# Pairing a strand and covering a helix: a minibinder for an Lrp/AsnC regulator

An exposed strand beside a helix asks a binder to do two kinds of chemistry at once. The strand's backbone offers hydrogen bonds that require close alignment, while the helix presents greasy side chains mixed with charged ones. That is the site on our target, an archaeal transcriptional regulator of the Lrp/AsnC family, and a 78-residue minibinder meets it mainly with its own first strand and first helix.

Target sequence: MGQVFGGFITAVIGLKVDTGHIDNIARLLRESPNVEDLFLVTGDLDLILKVKFLNYKDLKEFILEKVGKLEGIQDTSTMIVVAPYKERGVMLSEK

Starting binder: SPEERWKIIVKLESPDAVAALKFAFDIAALLTGTEEVSEEEVEELAKKYEGKIVTIKIHGNHVEITVTDPDEAEEEEQ

Predicted structure:
């Protein structure tokens, strides 16, 4: 059997946003069914979200049409998860 | 917005390397209004840089692409 990482493309997206837009952006993003986790964080970024999609076409659409259309975003950093070793406290990677 | 900065980071590992690289290049082309990279060219680049990390930074119409070797940092100091 070929190895497949959960059947999903998982990405971690970091956002730097304008002061005052954080709560509105979080409210809008939390409603997307593909957003599994969304956190307001300390440090150089403001919001971190984990998303799952069945293919790169849908992930691209989310990035451009959902995230890219939000007002108040300064920086978007998208990192594709190579291997989900552990998620929600469950070991996942088969390596 | 045109002042917004974008960064897309993918690691090129088979079997997903071609799809991941095409994803990153498609976003860059759409954000800058430039021609998409052909599937054949993406396949060639994905093979050439297998195992590497590709970082694409986009600001306005400017695109910076860097390729880094994550394995060069794996040697441990004793």
């Amino acid at each position: 059997m070929g190895q497949v990482f959960g059947g999903f493309i998982t990405a971690v997206i970091g956002l730097k946003v304008d002061t005052g837009h954080i709560d509105n952006i979080a409210r809008l993003l939390r409603e997307s069914p593909n957003v599994e986790d969304l956190f307001l964080v300390t440090g150089d970024l403001d919001l971190i979200l984990k998303v799952k999609f069945l293919n790169y076409k849908d992930l691209k659409e989310f990035i451009l049409e959902k995230v890219g259309k939000l007002e108040g975003i300064q920086d978007t950093s998208t990192m594709i998860v190579v291997a989900p070793y552990k998620e929600r406290g469950v070991m996942l990677s088969e390596k | 917005s045109p002042e917004e900065r974008w960064k897309i980071i993918v690691k090129l590992e088979s079997p997903d390397a071609v799809a991941a690289l095409k994803f990153a290049f498609d976003i860059a082309a759409l954000l800058t209004g430039t021609e998409e990279v052909s599937e054949e060219e993406v396949e060639e680049l994905a093979k050439k840089y297998e195992g590497k990390i590709v970082t694409i930074k986009i600001h306005g119409n400017h695109v910076e692409i860097t390729v880094t070797d994550p394995d060069e940092a794996e040697e441990e100091e004793q």

Every structure and outcome here reflects a computational prediction of the interface, and none comes from an experiment. Each mutant is built on and compared with the reference, meaning the best design so far, which is initially the starting binder.

## Ala19Pro

Problem: What does Ala19Pro do in the binder's first helix?

Solution: Predicted affinity decreases sharply, and the change is dropped. Binder Ala19 rests against target Tyr56, but the proline mutant cannot be placed reliably on the target. Proline restricts the backbone and lacks an amide hydrogen, though the contacts do not show whether either property matters here.

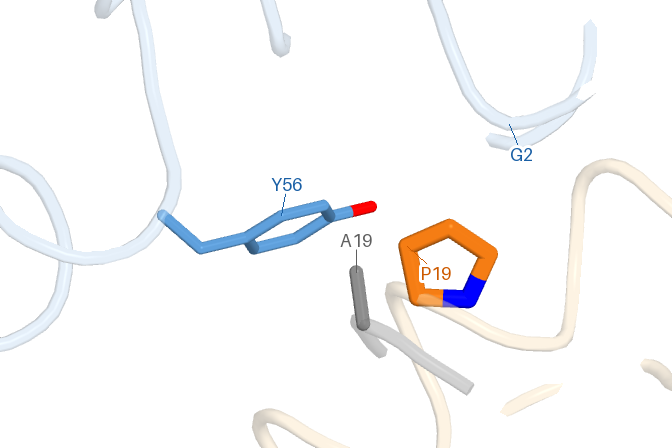
Ala19Pro near target Gly2 and Tyr56, with the old side chain in gray, the new one in orange and target residues in blue. These views use one predicted model apiece and draw its polar contacts as dashes; a bond that most other predictions lack is treated as absent in the text.

## Ile9Phe

Problem: How does the binder's first strand respond to Ile9Phe?

Solution: The mutant ranks far lower, so isoleucine stays. Binder Ile9 forms backbone hydrogen bonds with target Thr78 and Ile80 and lies against Met79. With phenylalanine, no convincing complex emerges. Beta-branched isoleucine suits a strand, and a larger, rigid ring may disturb the pairing.

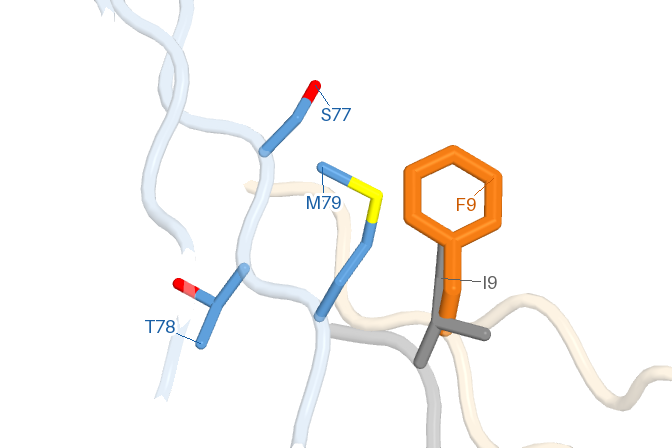
Ile9Phe beside target Ser77, Thr78 and Met79.

## Glu4Trp and Ile27Lys

Problem: What follows from Glu4Trp in the binder's opening loop together with Ile27Lys in its helix?

Solution: The pair is predicted to be very damaging and is discarded. In the reference, binder Glu4 touches target Ile73, and binder Ile27 covers target Lys60 and Ile63. The mutant's position is uncertain. A new lysine facing Lys60 could be repelled, but the bulky tryptophan may also contribute.

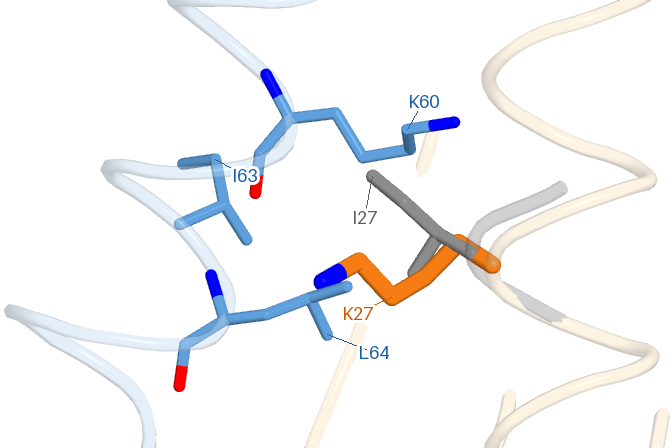
Ile27Lys overlaid on the reference's pose, with target Lys60, Ile63 and Leu64.

## Lys7Thr and Phe23Arg

Problem: How do Lys7Thr in the strand and Phe23Arg in the helix fare?

Solution: Predicted binding is greatly reduced, and neither is kept. Binder Lys7 pairs with the backbone of target Thr76 and Thr78 and touches Ser77. Binder Phe23 nestles among target Tyr56, Leu59, Lys60 and Ile80. The mutant has no dependable docking arrangement, plausibly because arginine brings charge into a largely nonpolar patch, although the threonine's effect cannot be separated out.

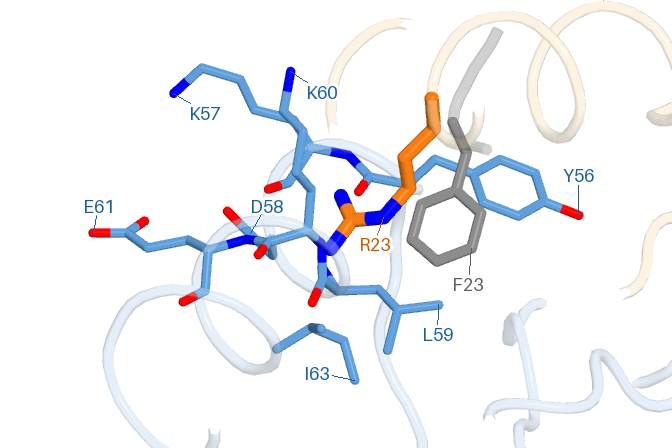
Phe23Arg overlaid on the reference's pose, near target Tyr56, Leu59, Lys60 and Ile63.

## Arg5Glu and Phe23Leu

Problem: What happens when Arg5Glu reverses a charge on the strand and Phe23Leu trims the helix's ring to a branched chain?

Solution: This mutant scores far below the reference, which stands. Binder Arg5 makes backbone hydrogen bonds to target Gln74 and Thr76 and a salt bridge to Asp75. Glutamate would face a like charge there, and leucine would fill less of the patch around target Leu59. Either could explain why the modelled complex becomes unreliable.

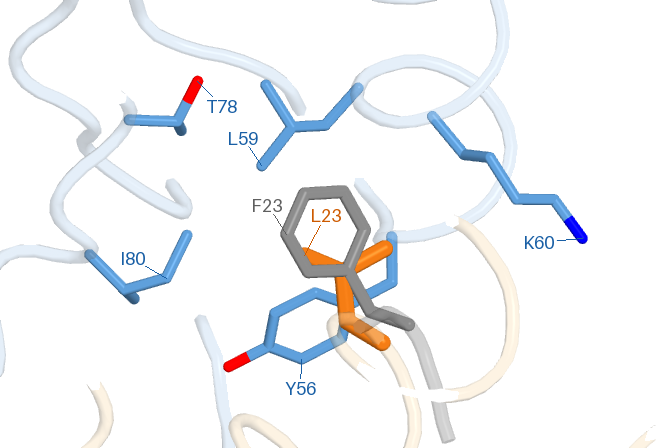
Phe23Leu among target Tyr56, Leu59, Lys60, Thr78 and Ile80.

## Phe23Arg and Asp26Asn

Problem: Where does the helix pair Phe23Arg and Asp26Asn rank?

Solution: It ranks far lower and is set aside, with no clear placement on the target. Binder Asp26 forms a salt bridge with target Lys60, which neutral asparagine cannot reproduce. Removing that negative charge while replacing the nearby ring with a positive side chain probably makes the helix a poor partner for Lys60.

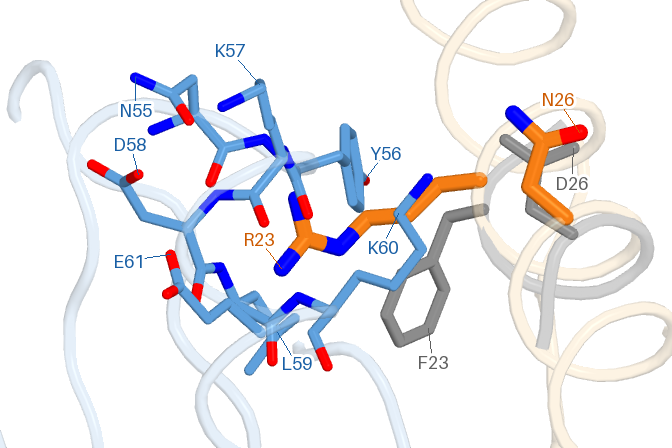
Phe23Arg and Asp26Asn overlaid on the reference's pose, near target Tyr56, Leu59 and Lys60.

## Arg5Ser and Phe23Leu

Problem: What if Phe23Leu comes with Arg5Ser?

Solution: Predicted affinity again decreases steeply, so the reference holds. Serine gives up the salt bridge to target Asp75 without adding a like charge, yet the docking remains uncertain. Repulsion alone therefore cannot explain both leucine mutants. The missing arginine, the missing ring or both may be responsible.

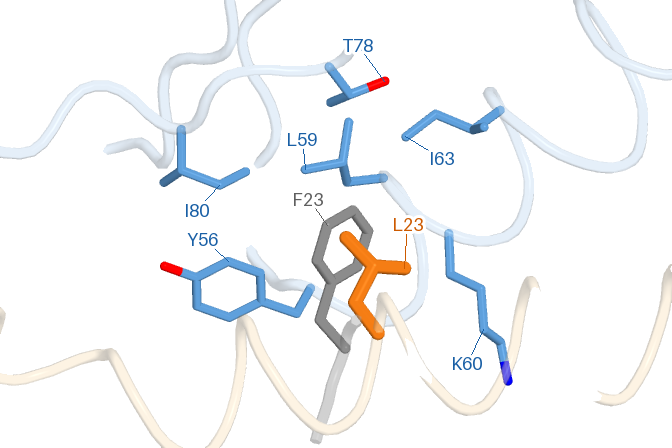
Phe23Leu with target Tyr56, Leu59, Lys60, Ile63 and Ile80.

## Ala20Phe

Problem: What is the effect of enlarging a helix residue through Ala20Phe?

Solution: The change is predicted to be strongly damaging, and alanine remains. The methyl group of binder Ala20 sits against target Tyr56, whereas the mutant finds no well-defined fit. The helix likely approaches too closely here to make room for a ring.

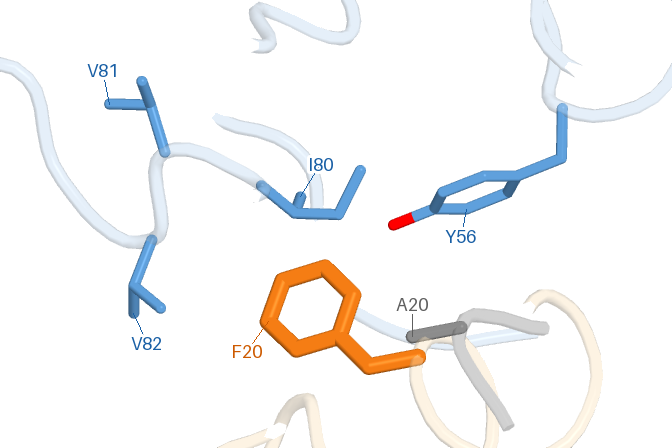
Ala20Phe near target Tyr56, Ile80, Val81 and Val82.

## Glu4Ile and Lys11Leu

Problem: How do Glu4Ile and Lys11Leu, toward opposite ends of the binder's first strand, compare with the reference?

Solution: Predicted binding is greatly improved, and this mutant becomes the reference. Binder Ile4 keeps the contact with target Ile73 and adds Gly68, while binder Leu11 takes over lysine's place against target Val82. Nonpolar side chains probably suit these neighbors because they avoid the cost of partly burying a charge, though neither change is tested alone.

Elsewhere, binder Ser1 gains a backbone hydrogen bond to target Gly68, and binder Asp16 and Ile27 reach target Tyr56 and Leu64, respectively. Binder Val10 loses contact with target Ile80.

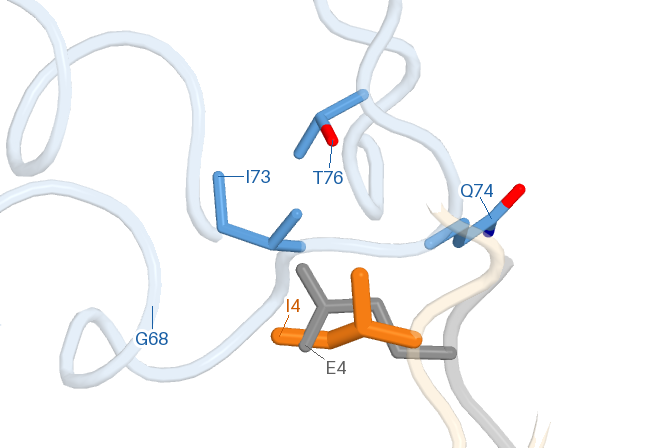
Glu4Ile beside target Gly68, Ile73, Gln74 and Thr76.

## Trp6Arg and Ile27Leu

Problem: What do Trp6Arg in the strand and Ile27Leu in the helix do together?

Solution: The mutant ranks lower and is not kept. Binder Trp6 spans target Ile63, Leu64, Gly68 and Thr76, but arginine only grazes the latter two. At binder position 27, leucine retains target Leu64 and trades Lys60 for Ile63. Binder Ser1 and Ile4 also lose their hold on target Gly68, and the binder's Asp26 salt bridge disappears. Losing tryptophan's broad surface is a plausible cause, though leucine may share the blame.

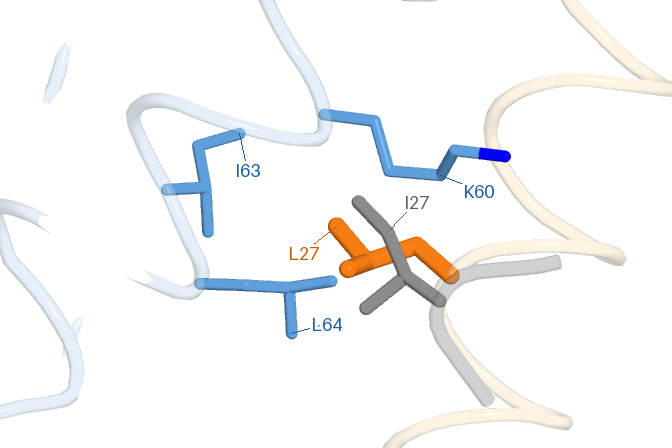
Ile27Leu facing target Lys60, Ile63 and Leu64.

## Ala20Phe and Ile27Met

Problem: How does Ala20Phe behave in this reference when joined by Ile27Met?

Solution: The pair scores far below the reference and is dropped. Beforehand, binder Ala20 just brushes target Tyr56, and binder Ile27 leans on target Lys60 and Leu64. Afterward, no trustworthy complex is predicted. This fits the crowding suspected for Ala20Phe alone and leaves methionine's own effect unknown.

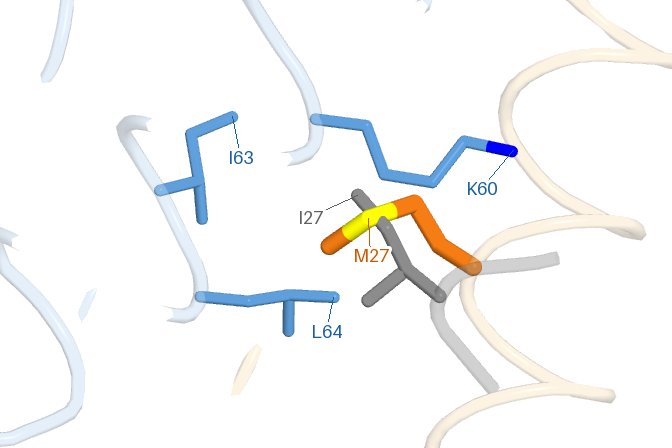
Ile27Met beside target Lys60, Ile63 and Leu64.

## Ala19Pro with Ile4 and Leu11 in place

Problem: What does Ala19Pro do now that the binder carries Ile4 and Leu11?

Solution: Predicted affinity increases, and Pro19 joins the reference. Both alanine and proline lie against target Tyr56, so the contacts do not explain the gain. Proline is often accommodated near the start of a helix, and its rigidity may help only when the rest of the interface is well seated. The same change can rank in opposite directions in different backgrounds.

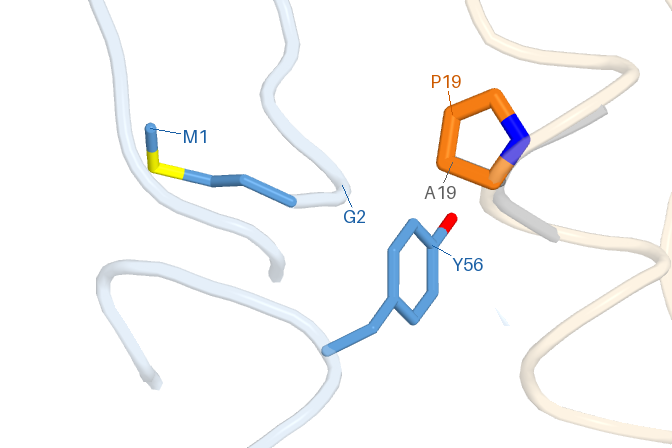
Ala19Pro near target Met1, Gly2 and Tyr56.

## Ser14Gly and Leu30Glu

Problem: What comes of Ser14Gly in the loop before the helix, plus Leu30Glu farther along the binder?

Solution: The pair is predicted to be advantageous, and both changes carry forward. Binder Leu30 touches target Lys60 and Leu64. Glutamate preserves the Leu64 contact and forms a salt bridge with Lys60, despite lying near the target's negatively charged Glu65. Binder Asp26 loses its own bridge to Lys60, while binder Ile27 picks up target Ile63.

The relocated bridge may seat the helix better. Binder position 14 makes no lasting target contact with either residue, but glycine could still help by easing the turn.

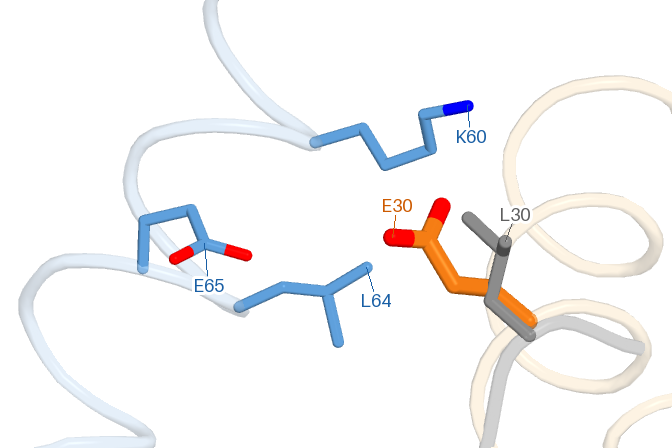
Leu30Glu with target Lys60, Leu64 and Glu65.

## Asp16Trp

Problem: How does Asp16Trp fare near the start of the helix?

Solution: Predicted binding is reduced, so aspartate stays. Binder Asp16 both touches and hydrogen-bonds to target Tyr56. Tryptophan gives up those interactions for a glancing contact with target Gln3, suggesting that a small polar partner for the tyrosine is worth more here than extra surface.

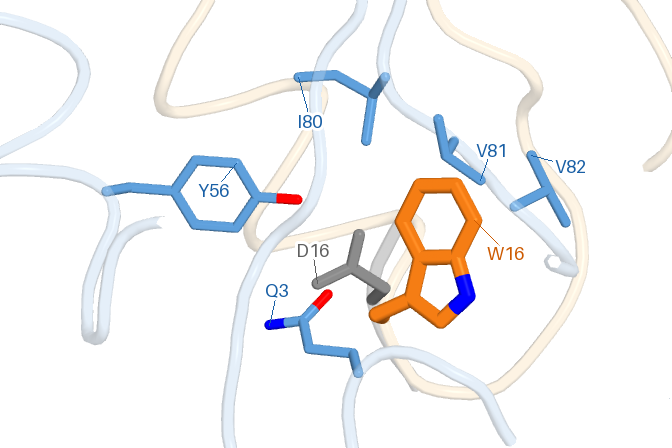
Asp16Trp with target Gln3, Tyr56, Ile80 and Val82.

## Ser1Tyr and Glu30Lys

Problem: What happens with Ser1Tyr at the binder's amino terminus and Glu30Lys in its helix?

Solution: The mutant scores below the reference, and neither change is retained. Binder Tyr1 lies against target Gly68 and Lys69 in place of serine's backbone hydrogen bond to Gly68. Binder Lys30 still touches target Leu64 but cannot bridge to Lys60, and binder Trp6 loses its Leu64 contact. Either missing polar interaction could contribute to the decline.

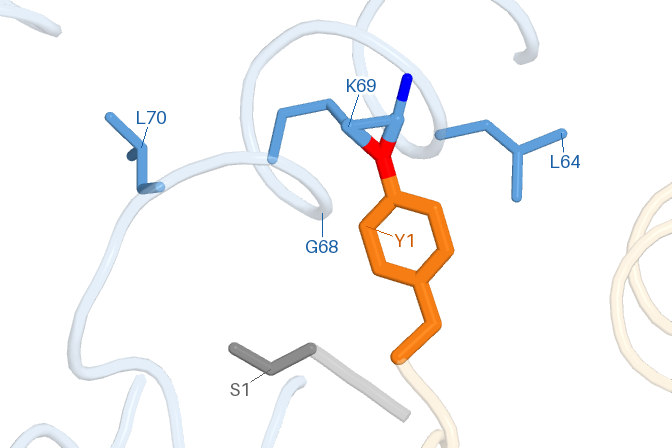
Ser1Tyr near target Leu64, Gly68, Lys69 and Leu70.

## Ser1Tyr and Pro19Leu

Problem: Where does Ser1Tyr rank when combined with Pro19Leu?

Solution: This pair ranks lower, leaving the reference unchanged. Binder Tyr1 now hydrogen-bonds to target Glu65 and the Leu64 backbone and touches Leu64 and Lys69, but the backbone bond to Gly68 is again absent. Binder Leu19 meets target Tyr56, as proline does. The new contacts apparently fail to offset the loss of that bond, of proline's rigidity, or of both.

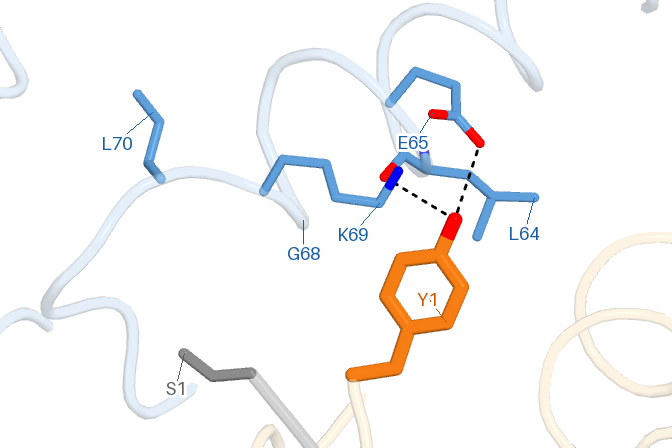
Ser1Tyr beside target Leu64, Glu65, Gly68 and Lys69.

## Ile8Gln and Leu31Tyr

Problem: What is the effect of Ile8Gln in the strand with Leu31Tyr in the helix?

Solution: Predicted affinity decreases sharply, and both are rejected. Binder Ile8 only skims target Thr78, while binder Leu31 rests on target Leu64. The mutant has no reliable orientation on the target. Glutamine might weaken the binder's own packing, or tyrosine might crowd the target helix, but the contacts cannot settle this.

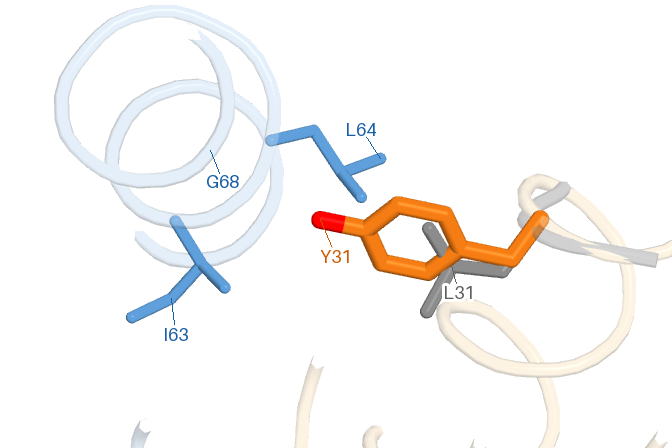
Leu31Tyr near target Ile63, Leu64 and Gly68.

## What this target wants from a binder

The best design carries Glu4Ile, Lys11Leu, Ser14Gly, Ala19Pro and Leu30Glu. It ranks far higher than the starting binder, and its interface is predicted with confidence.

Its sequence: SPEIRWKIIVLLEGPDAVPALKFAFDIAAELTGTEEVSEEEVEELAKKYEGKIVTIKIHGNHVEITVTDPDEAEEEEQ

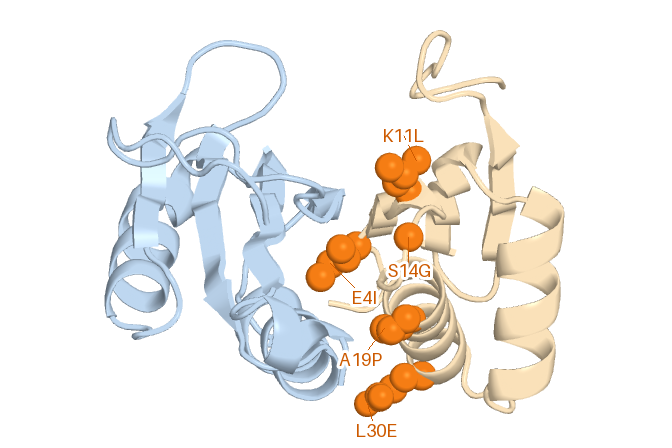
The whole final complex, with the target in pale blue, the binder in pale orange and side chains that differ from the start as orange spheres.

The predictions favor a binder strand whose Arg5, Lys7 and Ile9 pair with the target backbone from Gln74 to Ile80. Arginine at position 5 complements target Asp75, and isoleucine suits position 9 much better than phenylalanine. On the flanks, aliphatic Ile4 and Leu11 are favored together over charged residues against target Ile73 and Val82, while Ser1 keeps a backbone bond to target Gly68.

Over the target helix, the favored binder places aromatic Trp6 and Phe23 and aliphatic Ile27 and Leu31 on the surface around target Leu59, Ile63 and Leu64. It offers target Lys60 an acidic partner, Glu30 in the best design. Around target Tyr56 it uses compact residues: hydrogen-bonding Asp16, small Ala20 and, once Ile4 and Leu11 are present, Pro19.

The clearest things to avoid are large rings at binder positions 9, 16 and 20, each predicted to be damaging on its own. Positive charge at positions 6, 23, 27 or 30, tyrosine at 1 or 31, and loss of Arg5 also appear only in lower-ranking mutants, though always alongside another change, so those warnings are less certain.